A phenylalanine on a helix stands out at this site, a flat, oily ring among small hydrophobic and charged neighbours. It belongs to our target, the large ribosomal subunit protein uL22, and our binder is a nanobody.

The target sequence: MTARIDDTAAEENPRAVARARFVRVTPMKARRVVELIKGRSASEALAVLQFAPQAASGPVSKVLASAVANAENNLSLDPDTLWVHRAYVDEGPTLKRFRPRAQGRAYRIRKRTSHITVEVESRPKKVASKSKSQKGSAR

The starting nanobody: QVQLQESGGGLVQPGGSLRLSCAASGSISSDYLMGWYRQAPGKQREPVAISITVDETEYAEPVKGRFTISRDNAQNKVYLQMNSLKPEDTAVYYCWLLERGGKEKSWGQGTQVTVSS

Backbone model:
Amino acid sequence: MTARIDDTAAEENPRAVARARFVRVTPMKARRVVELIKGRSASEALAVLQFAPQAASGPVSKVLASAVANAENNLSLDPDTLWVHRAYVDEGPTLKRFRPRAQGRAYRIRKRTSHITVEVESRPKKVASKSKSQKGSAR
Amino acid sequence: QVQLQESGGGLVQPGGSLRLSCAASGSISSDYLMGWYRQAPGKQREPVAISITVDETEYAEPVKGRFTISRDNAQNKVYLQMNSLKPEDTAVYYCWLLERGGKEKSWGQGTQVTVSS
Repeated sequence: MTARIDDTAAEENPRAVARARFVRVTPMKARRVVELIKGRSASEALAVLQFAPQAASGPVSKVLASAVANAENNLSLDPDTLWVHRAYVDEGPTLKRFRPRAQGRAYRIRKRTSHITVEVESRPKKVASKSKSQKGSAR
Repeated sequence: QVQLQESGGGLVQPGGSLRLSCAASGSISSDYLMGWYRQAPGKQREPVAISITVDETEYAEPVKGRFTISRDNAQNKVYLQMNSLKPEDTAVYYCWLLERGGKEKSWGQGTQVTVSS
């Protein structure tokens, strides 16, 4: 029985998602942080985000943690099996912040916002079910 | 269950150098991260450096350009070369390891680094 291709074709792995909207970080800055977590396990991604100095690191970490919690709480998935399946940033509205009127001039600060989405996927742990003819190469 | 042991801490003058070492033993998967945190008196533990792979590393801003992390996958060791040390680098330095897919970091006992004139 050739399981790997058939498993992929027959079933989709369970997934959970979380998002944060109107995050006060530009989409470009948020995307730089999101790139740090793509393709990583949830636990690795959370650890890596601790080292990202950018303003989006906290919000991205919060969204990832929420996605993990959604998977665990709503789908009864084992957090140790979770991987970042998708992570992306949509452009939110541009927030226009004005300096206080005490200076008497109309001064605008344009801050783009972001919507951050992280989806995690439960992936099977490796199973040592292959033939003994290979013996796992430990010799 | 992973055991971590730090070494290489000590007293050094400002501008000096130290090299910390951390050895991991026990039952470890082949797919893991290692790194360093530090905790100064009265402060929360803060990140210092991470080795994601042999070639992929990140540093906290206060140490960037002065500290270098490296690892030896064959021996499951990570190193932290600390150059141009400053009094504000004084802290207990903790090694940590995270297996890919694991929930929590494993922590070492810590090694004291003191930078004093």

Every structure here is modelled, and every effect on binding is a computational judgement of that model, with nothing measured. Numbering runs sequentially along each chain, with no antibody scheme.

That ring is the target's Phe51, and the binder initially meets it with Tyr37, Pro47, Ile50 and Trp96. Nearby, the binder's CDR3 loop reaches the target's Ser43, Glu44 and Asp80. We compare each variant with the parent, the best design so far. Substituted residues always belong to the binder, and the residues they touch to the target.

## Variant 1

We begin with valine in place of Ile52 and proline in place of Gly101. Ile52, in CDR2, rests on the target's Val48, while Gly101, in CDR3, grazes Ser41 and Asp80. With both applied, binding is presumably reduced, so the parent stays. The model cannot place this variant reliably. A shorter side chain or a stiffer loop could be responsible.

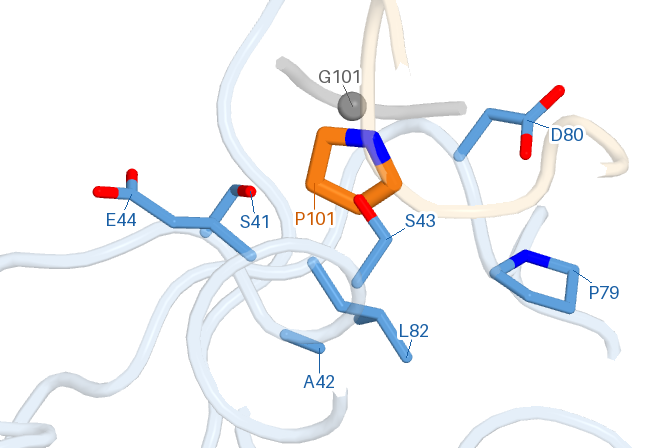
Proline in place of Gly101, overlaid on the parent's pose near Ser41, Glu44 and Asp80, with the old side chain gray, the new orange and target residues blue. Here and below, any dashes link polar atoms that lie close in one sampled model; the text counts only contacts that most of the models share.

## Variant 2

Now take histidine in place of Arg100 and proline in place of Lys105, both in CDR3. Arg100 forms a salt bridge with Glu44 but sits near the target's similarly charged Arg40. Lys105 only brushes Ala47. The computed outcome is positive for binding, and both substitutions carry forward.

His100 hydrogen-bonds to Glu44 and packs against it and Trp83, while Pro105 makes no lasting contact. Elsewhere, the binder's Leu33 gains Val48 and its Gly101 backbone bonds to Glu44, though its Glu56 loses a salt bridge to Arg40. A mostly neutral ring plausibly avoids the repulsion while still engaging Glu44, but proline may contribute too.

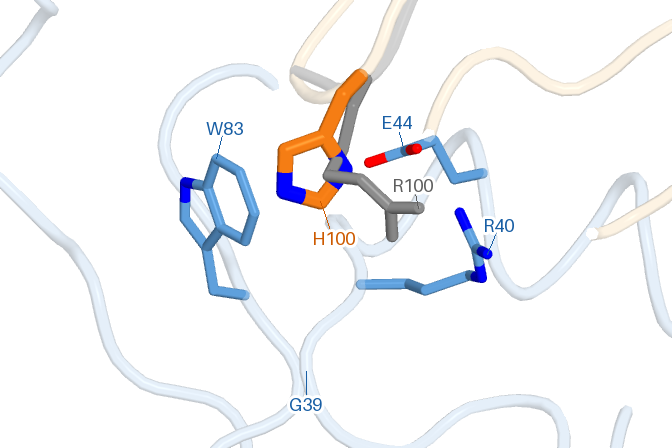
Histidine in place of Arg100, with the old binder overlaid on the new pose near Arg40, Glu44 and Trp83.

## Variant 3

Here we have leucine in place of Ile52, which touches Val48, and lysine in place of His100, which holds Glu44 and Trp83. Against the parent, this variant ranks lower for predicted binding. Leu52 reaches Leu36 as well as Val48, but Lys100 hardly meets Glu44. The binder also loses Glu58's contact with Phe51, Trp96's with Ala47 and Gly101's backbone bond. A flexible lysine seems a poor stand-in for the ring.

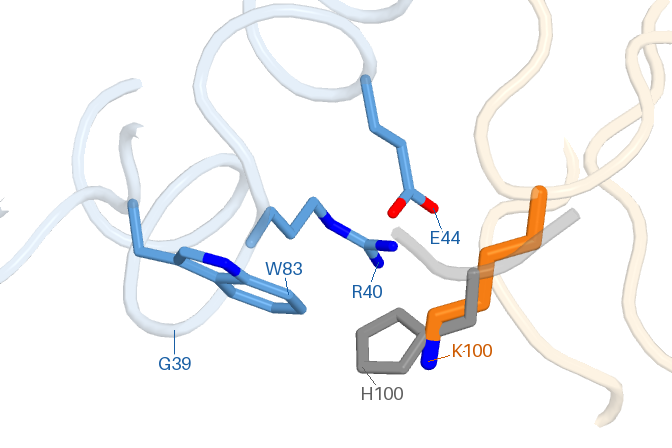
Lysine in place of His100, near Arg40, Glu44 and Trp83.

## Variant 4

Consider leucine in place of Glu58, a CDR2 residue lying against Leu36 and Phe51, with arginine in place of His100, the partner of Glu44 and Trp83. The predicted change in binding is a decrease. Leu58 keeps only Phe51, and Arg100 only Trp83. The binder's Leu33 and Ile50 leave Val48, and Gly101's bond disappears. Losing the grip on Glu44 may unsettle the wider interface.

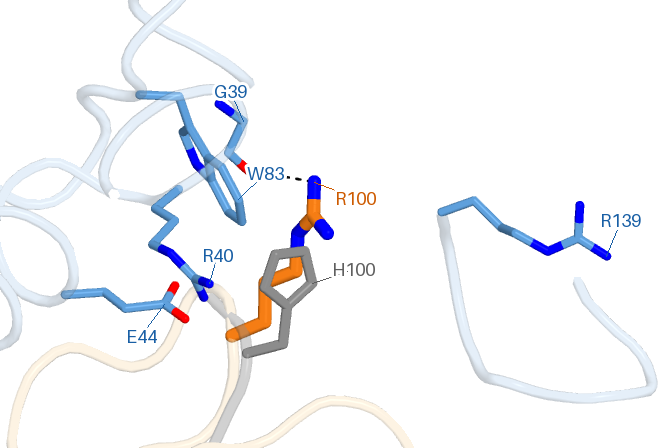
Arginine in place of His100, near Arg40, Glu44 and Trp83.

## Variant 5

This variant has aspartate in place of Leu33, which packs from CDR1 against Glu44 and Val48, and leucine in place of Ile52, also on Val48. Here's what the pair does: it sharply lowers predicted affinity. No trustworthy pose emerges. Aspartate would put a negative charge beside both an acid and a hydrophobic side chain, a likely penalty.

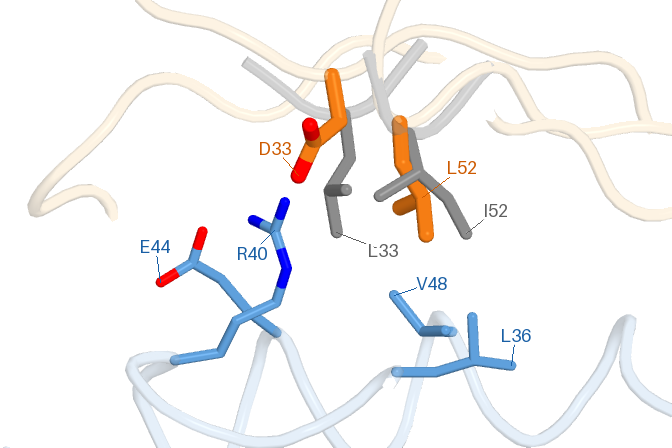
Aspartate in place of Leu33 and leucine in place of Ile52, overlaid on the parent's pose near Leu36, Glu44 and Val48.

## Variant 6

Next comes isoleucine in place of Leu33, on Glu44 and Val48, and histidine in place of Leu98, which leans on Glu44 from CDR3. If these are introduced, binding is expected to weaken greatly. The model settles on no dependable arrangement. Isoleucine branches nearer the backbone and histidine is more polar, so either might spoil a close fit.

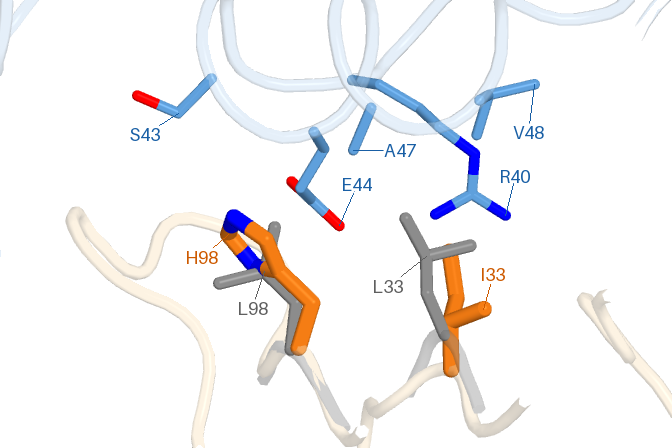
Isoleucine in place of Leu33 and histidine in place of Leu98, overlaid on the parent's pose near Glu44, Ala47 and Val48.

## Variant 7

Now we see threonine in place of Ser30, a CDR1 residue without a stable target contact, and leucine in place of Glu58, against Leu36 and Phe51. With these applied, binding is presumably enhanced, and this becomes the parent.

Thr30 still holds nothing, and Leu58 touches the same two residues. The contacts alone don't explain the gain, but leucine should suit that oily patch better than a carboxylate. Its poorer showing in variant 4 may therefore reflect the accompanying arginine.

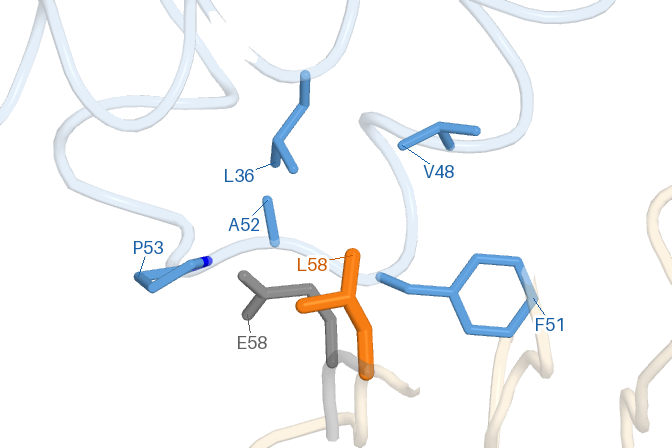
Leucine in place of Glu58, near Leu36, Val48 and Phe51.

## Variant 8

Take asparagine in place of Leu58, on Leu36 and Phe51, and alanine in place of Gly102, which skims Ser41 and Ser43. The computed outcome is strongly negative for binding, and no reliable pose is found. A polar amide may cover the hydrophobic patch poorly, or the added methyl may hinder the CDR3 loop.

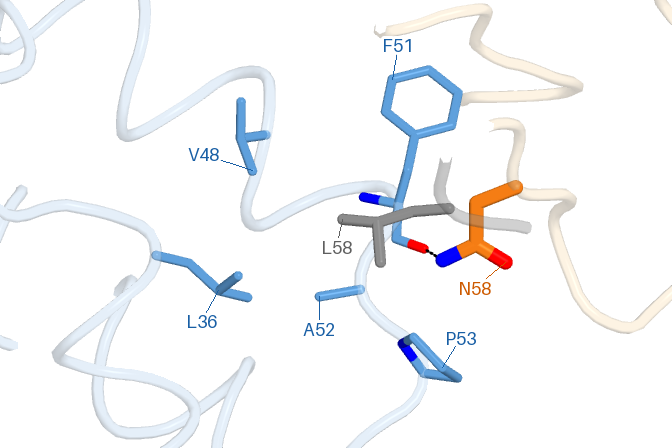
Asparagine in place of Leu58, near Leu36, Val48 and Phe51.

## Variant 9

Within CDR3, we try alanine in place of Glu99, which just grazes Glu44, and arginine in place of Gly101, whose backbone bonds to it. This variant ranks far below the parent for predicted binding. Its placement is uncertain. Glycine permits backbone shapes that other residues resist, and the loop may need one here.

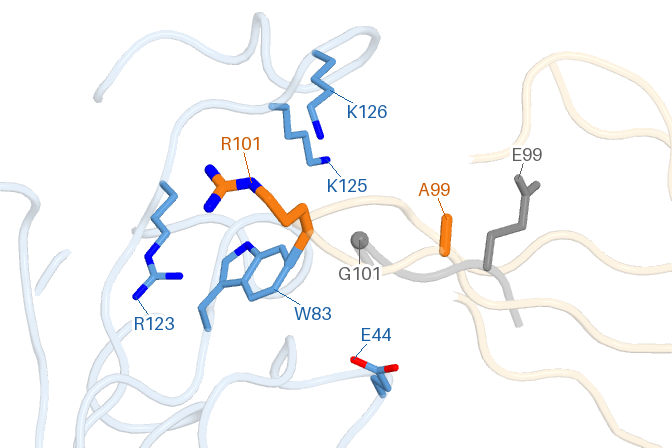
Arginine in place of Gly101 and alanine in place of Glu99, near Glu44 and Trp83.

## Variant 10

Here is phenylalanine in place of Leu33, on Glu44 and Val48, with serine in place of Gly101, the backbone partner of Glu44. The predicted change in binding is a large decrease, with no convincing pose. The ring may crowd the target's helix, or even a small side chain may disturb the loop.

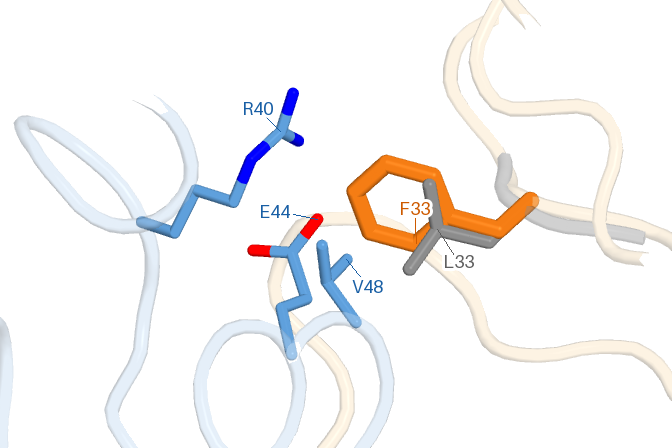
Phenylalanine in place of Leu33, overlaid on the parent's pose near Arg40, Glu44 and Val48.

## Variant 11

We again put phenylalanine in place of Leu33, against Glu44 and Val48, now with proline in place of Gly101, which bonds to Glu44. Together they lower predicted affinity steeply. Again the model cannot dock the binder with confidence. Proline has no backbone hydrogen to donate, but since both phenylalanine variants also replace the glycine, we cannot separate the causes.

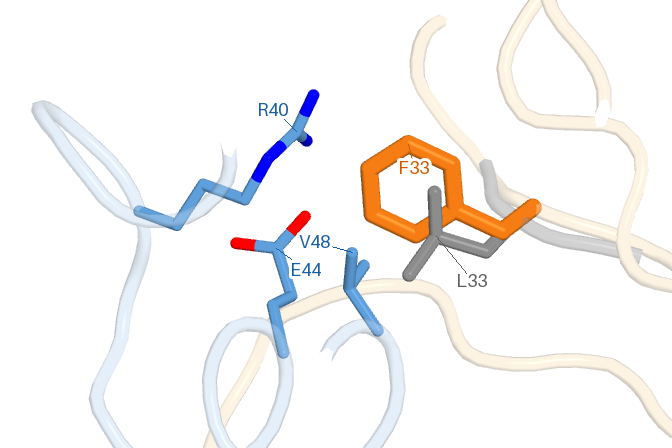
Phenylalanine in place of Leu33, shown on the parent's pose beside Arg40, Glu44 and Val48.

## Variant 12

Consider proline in place of Glu99, lightly touching Glu44, and arginine in place of His100, which holds Glu44 and Trp83. With these introduced, binding is expected to weaken markedly. Pro99 has no persistent contact, Arg100 merely brushes Ser41, Ser43, Glu44 and Asp80, and the binder's Leu33 loses Val48. The loop appears to trade a firm hold for glancing touches.

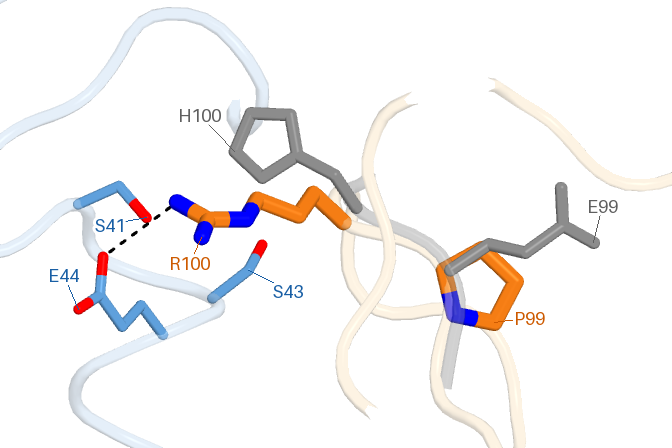
Arginine in place of His100 and proline in place of Glu99, with the old binder overlaid on the new pose near Ser41, Ser43 and Glu44.

## Variant 13

Next is phenylalanine in place of Leu58, on Leu36 and Phe51, and lysine in place of His100, on Glu44 and Trp83. Binding is presumably much reduced, and there is no credible pose to inspect. Lysine again accompanies a loss, although the bulkier ring at 58 could also fit badly.

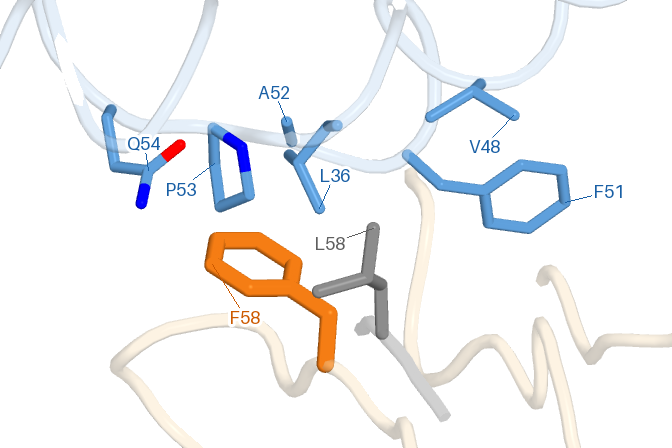
Phenylalanine in place of Leu58, near Leu36, Phe51 and Pro53.

## Variant 14

In CDR2, we put leucine in place of Glu56 and leucine in place of Tyr59. The old residues only graze Leu36 and Phe51, respectively. The computed outcome is positive for binding, so both join the parent.

Leu56 now packs against Leu36, which the binder's Leu58 gives up, and Leu59 remains marginal at Phe51. With its salt bridge already gone, Glu56 probably offers less than a hydrophobic side chain here, though neither substitution is tested alone.

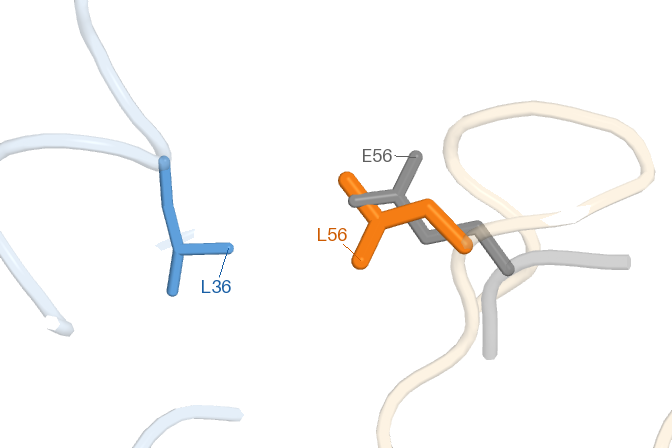
Leucine in place of Glu56, beside Leu36.

## Variant 15

Take phenylalanine in place of Gly101, backbone-bonded to Glu44, and arginine in place of Lys103, which packs against Asp80 and forms a salt bridge with it. This variant ranks below the parent for predicted binding. Phe101 reaches Trp83 but drops the backbone bond, while Arg103 touches Asp80 without the salt bridge. The aromatic contact apparently cannot repay those losses.

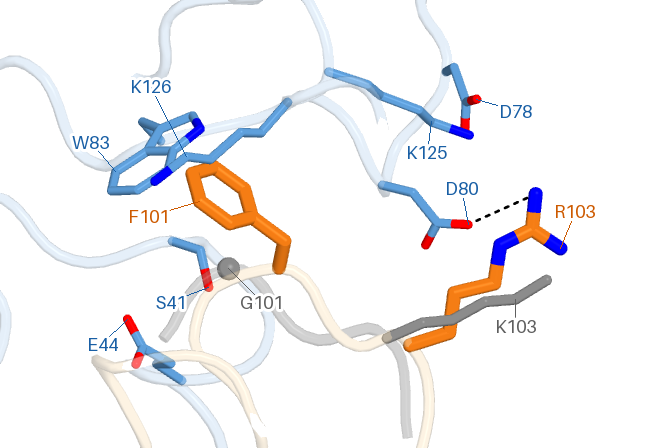
Phenylalanine in place of Gly101 and arginine in place of Lys103, near Glu44, Asp80 and Trp83.

## What the target wants

The best design overall is variant 14: QVQLQESGGGLVQPGGSLRLSCAASGSISTDYLMGWYRQAPGKQREPVAISITVDLTLLAEPVKGRFTISRDNAQNKVYLQMNSLKPEDTAVYYCWLLEHGGKEPSWGQGTQVTVSS

It carries Thr30, Leu56, Leu58, Leu59, His100 and Pro105. Its predicted binding is far better than the start's, and its modelled interface is moderately confident.

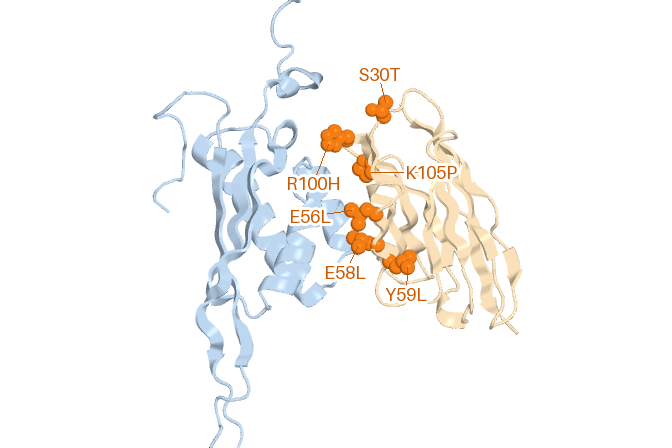
The final complex, with the target pale blue, the binder pale orange and side chains that differ from the start as orange spheres.

The predictions favor aliphatic cover for the target's hydrophobic patch: binder Leu33, Ile50 and Ile52 on Val48, Leu56 on Leu36, and Leu58 on Phe51 and Ala52. The binder's Tyr37, Pro47 and Ile50 also surround Phe51, with Tyr37 hydrogen-bonding to Gln50, while its Trp96 rests on Ala47.

Around the target's Glu44, they favor packing from Leu33 and Leu98, a compact hydrogen-bonding histidine at 100 that also meets Trp83, and glycine at 101 for its backbone bond. The binder's Lys103 supplies the positive charge for Asp80.

Because substitutions come in pairs, the cautions are inferences. The predictions argue against long, positive side chains at 100, replacing Leu33 or Gly101, and polar or bulky aromatic residues at 58.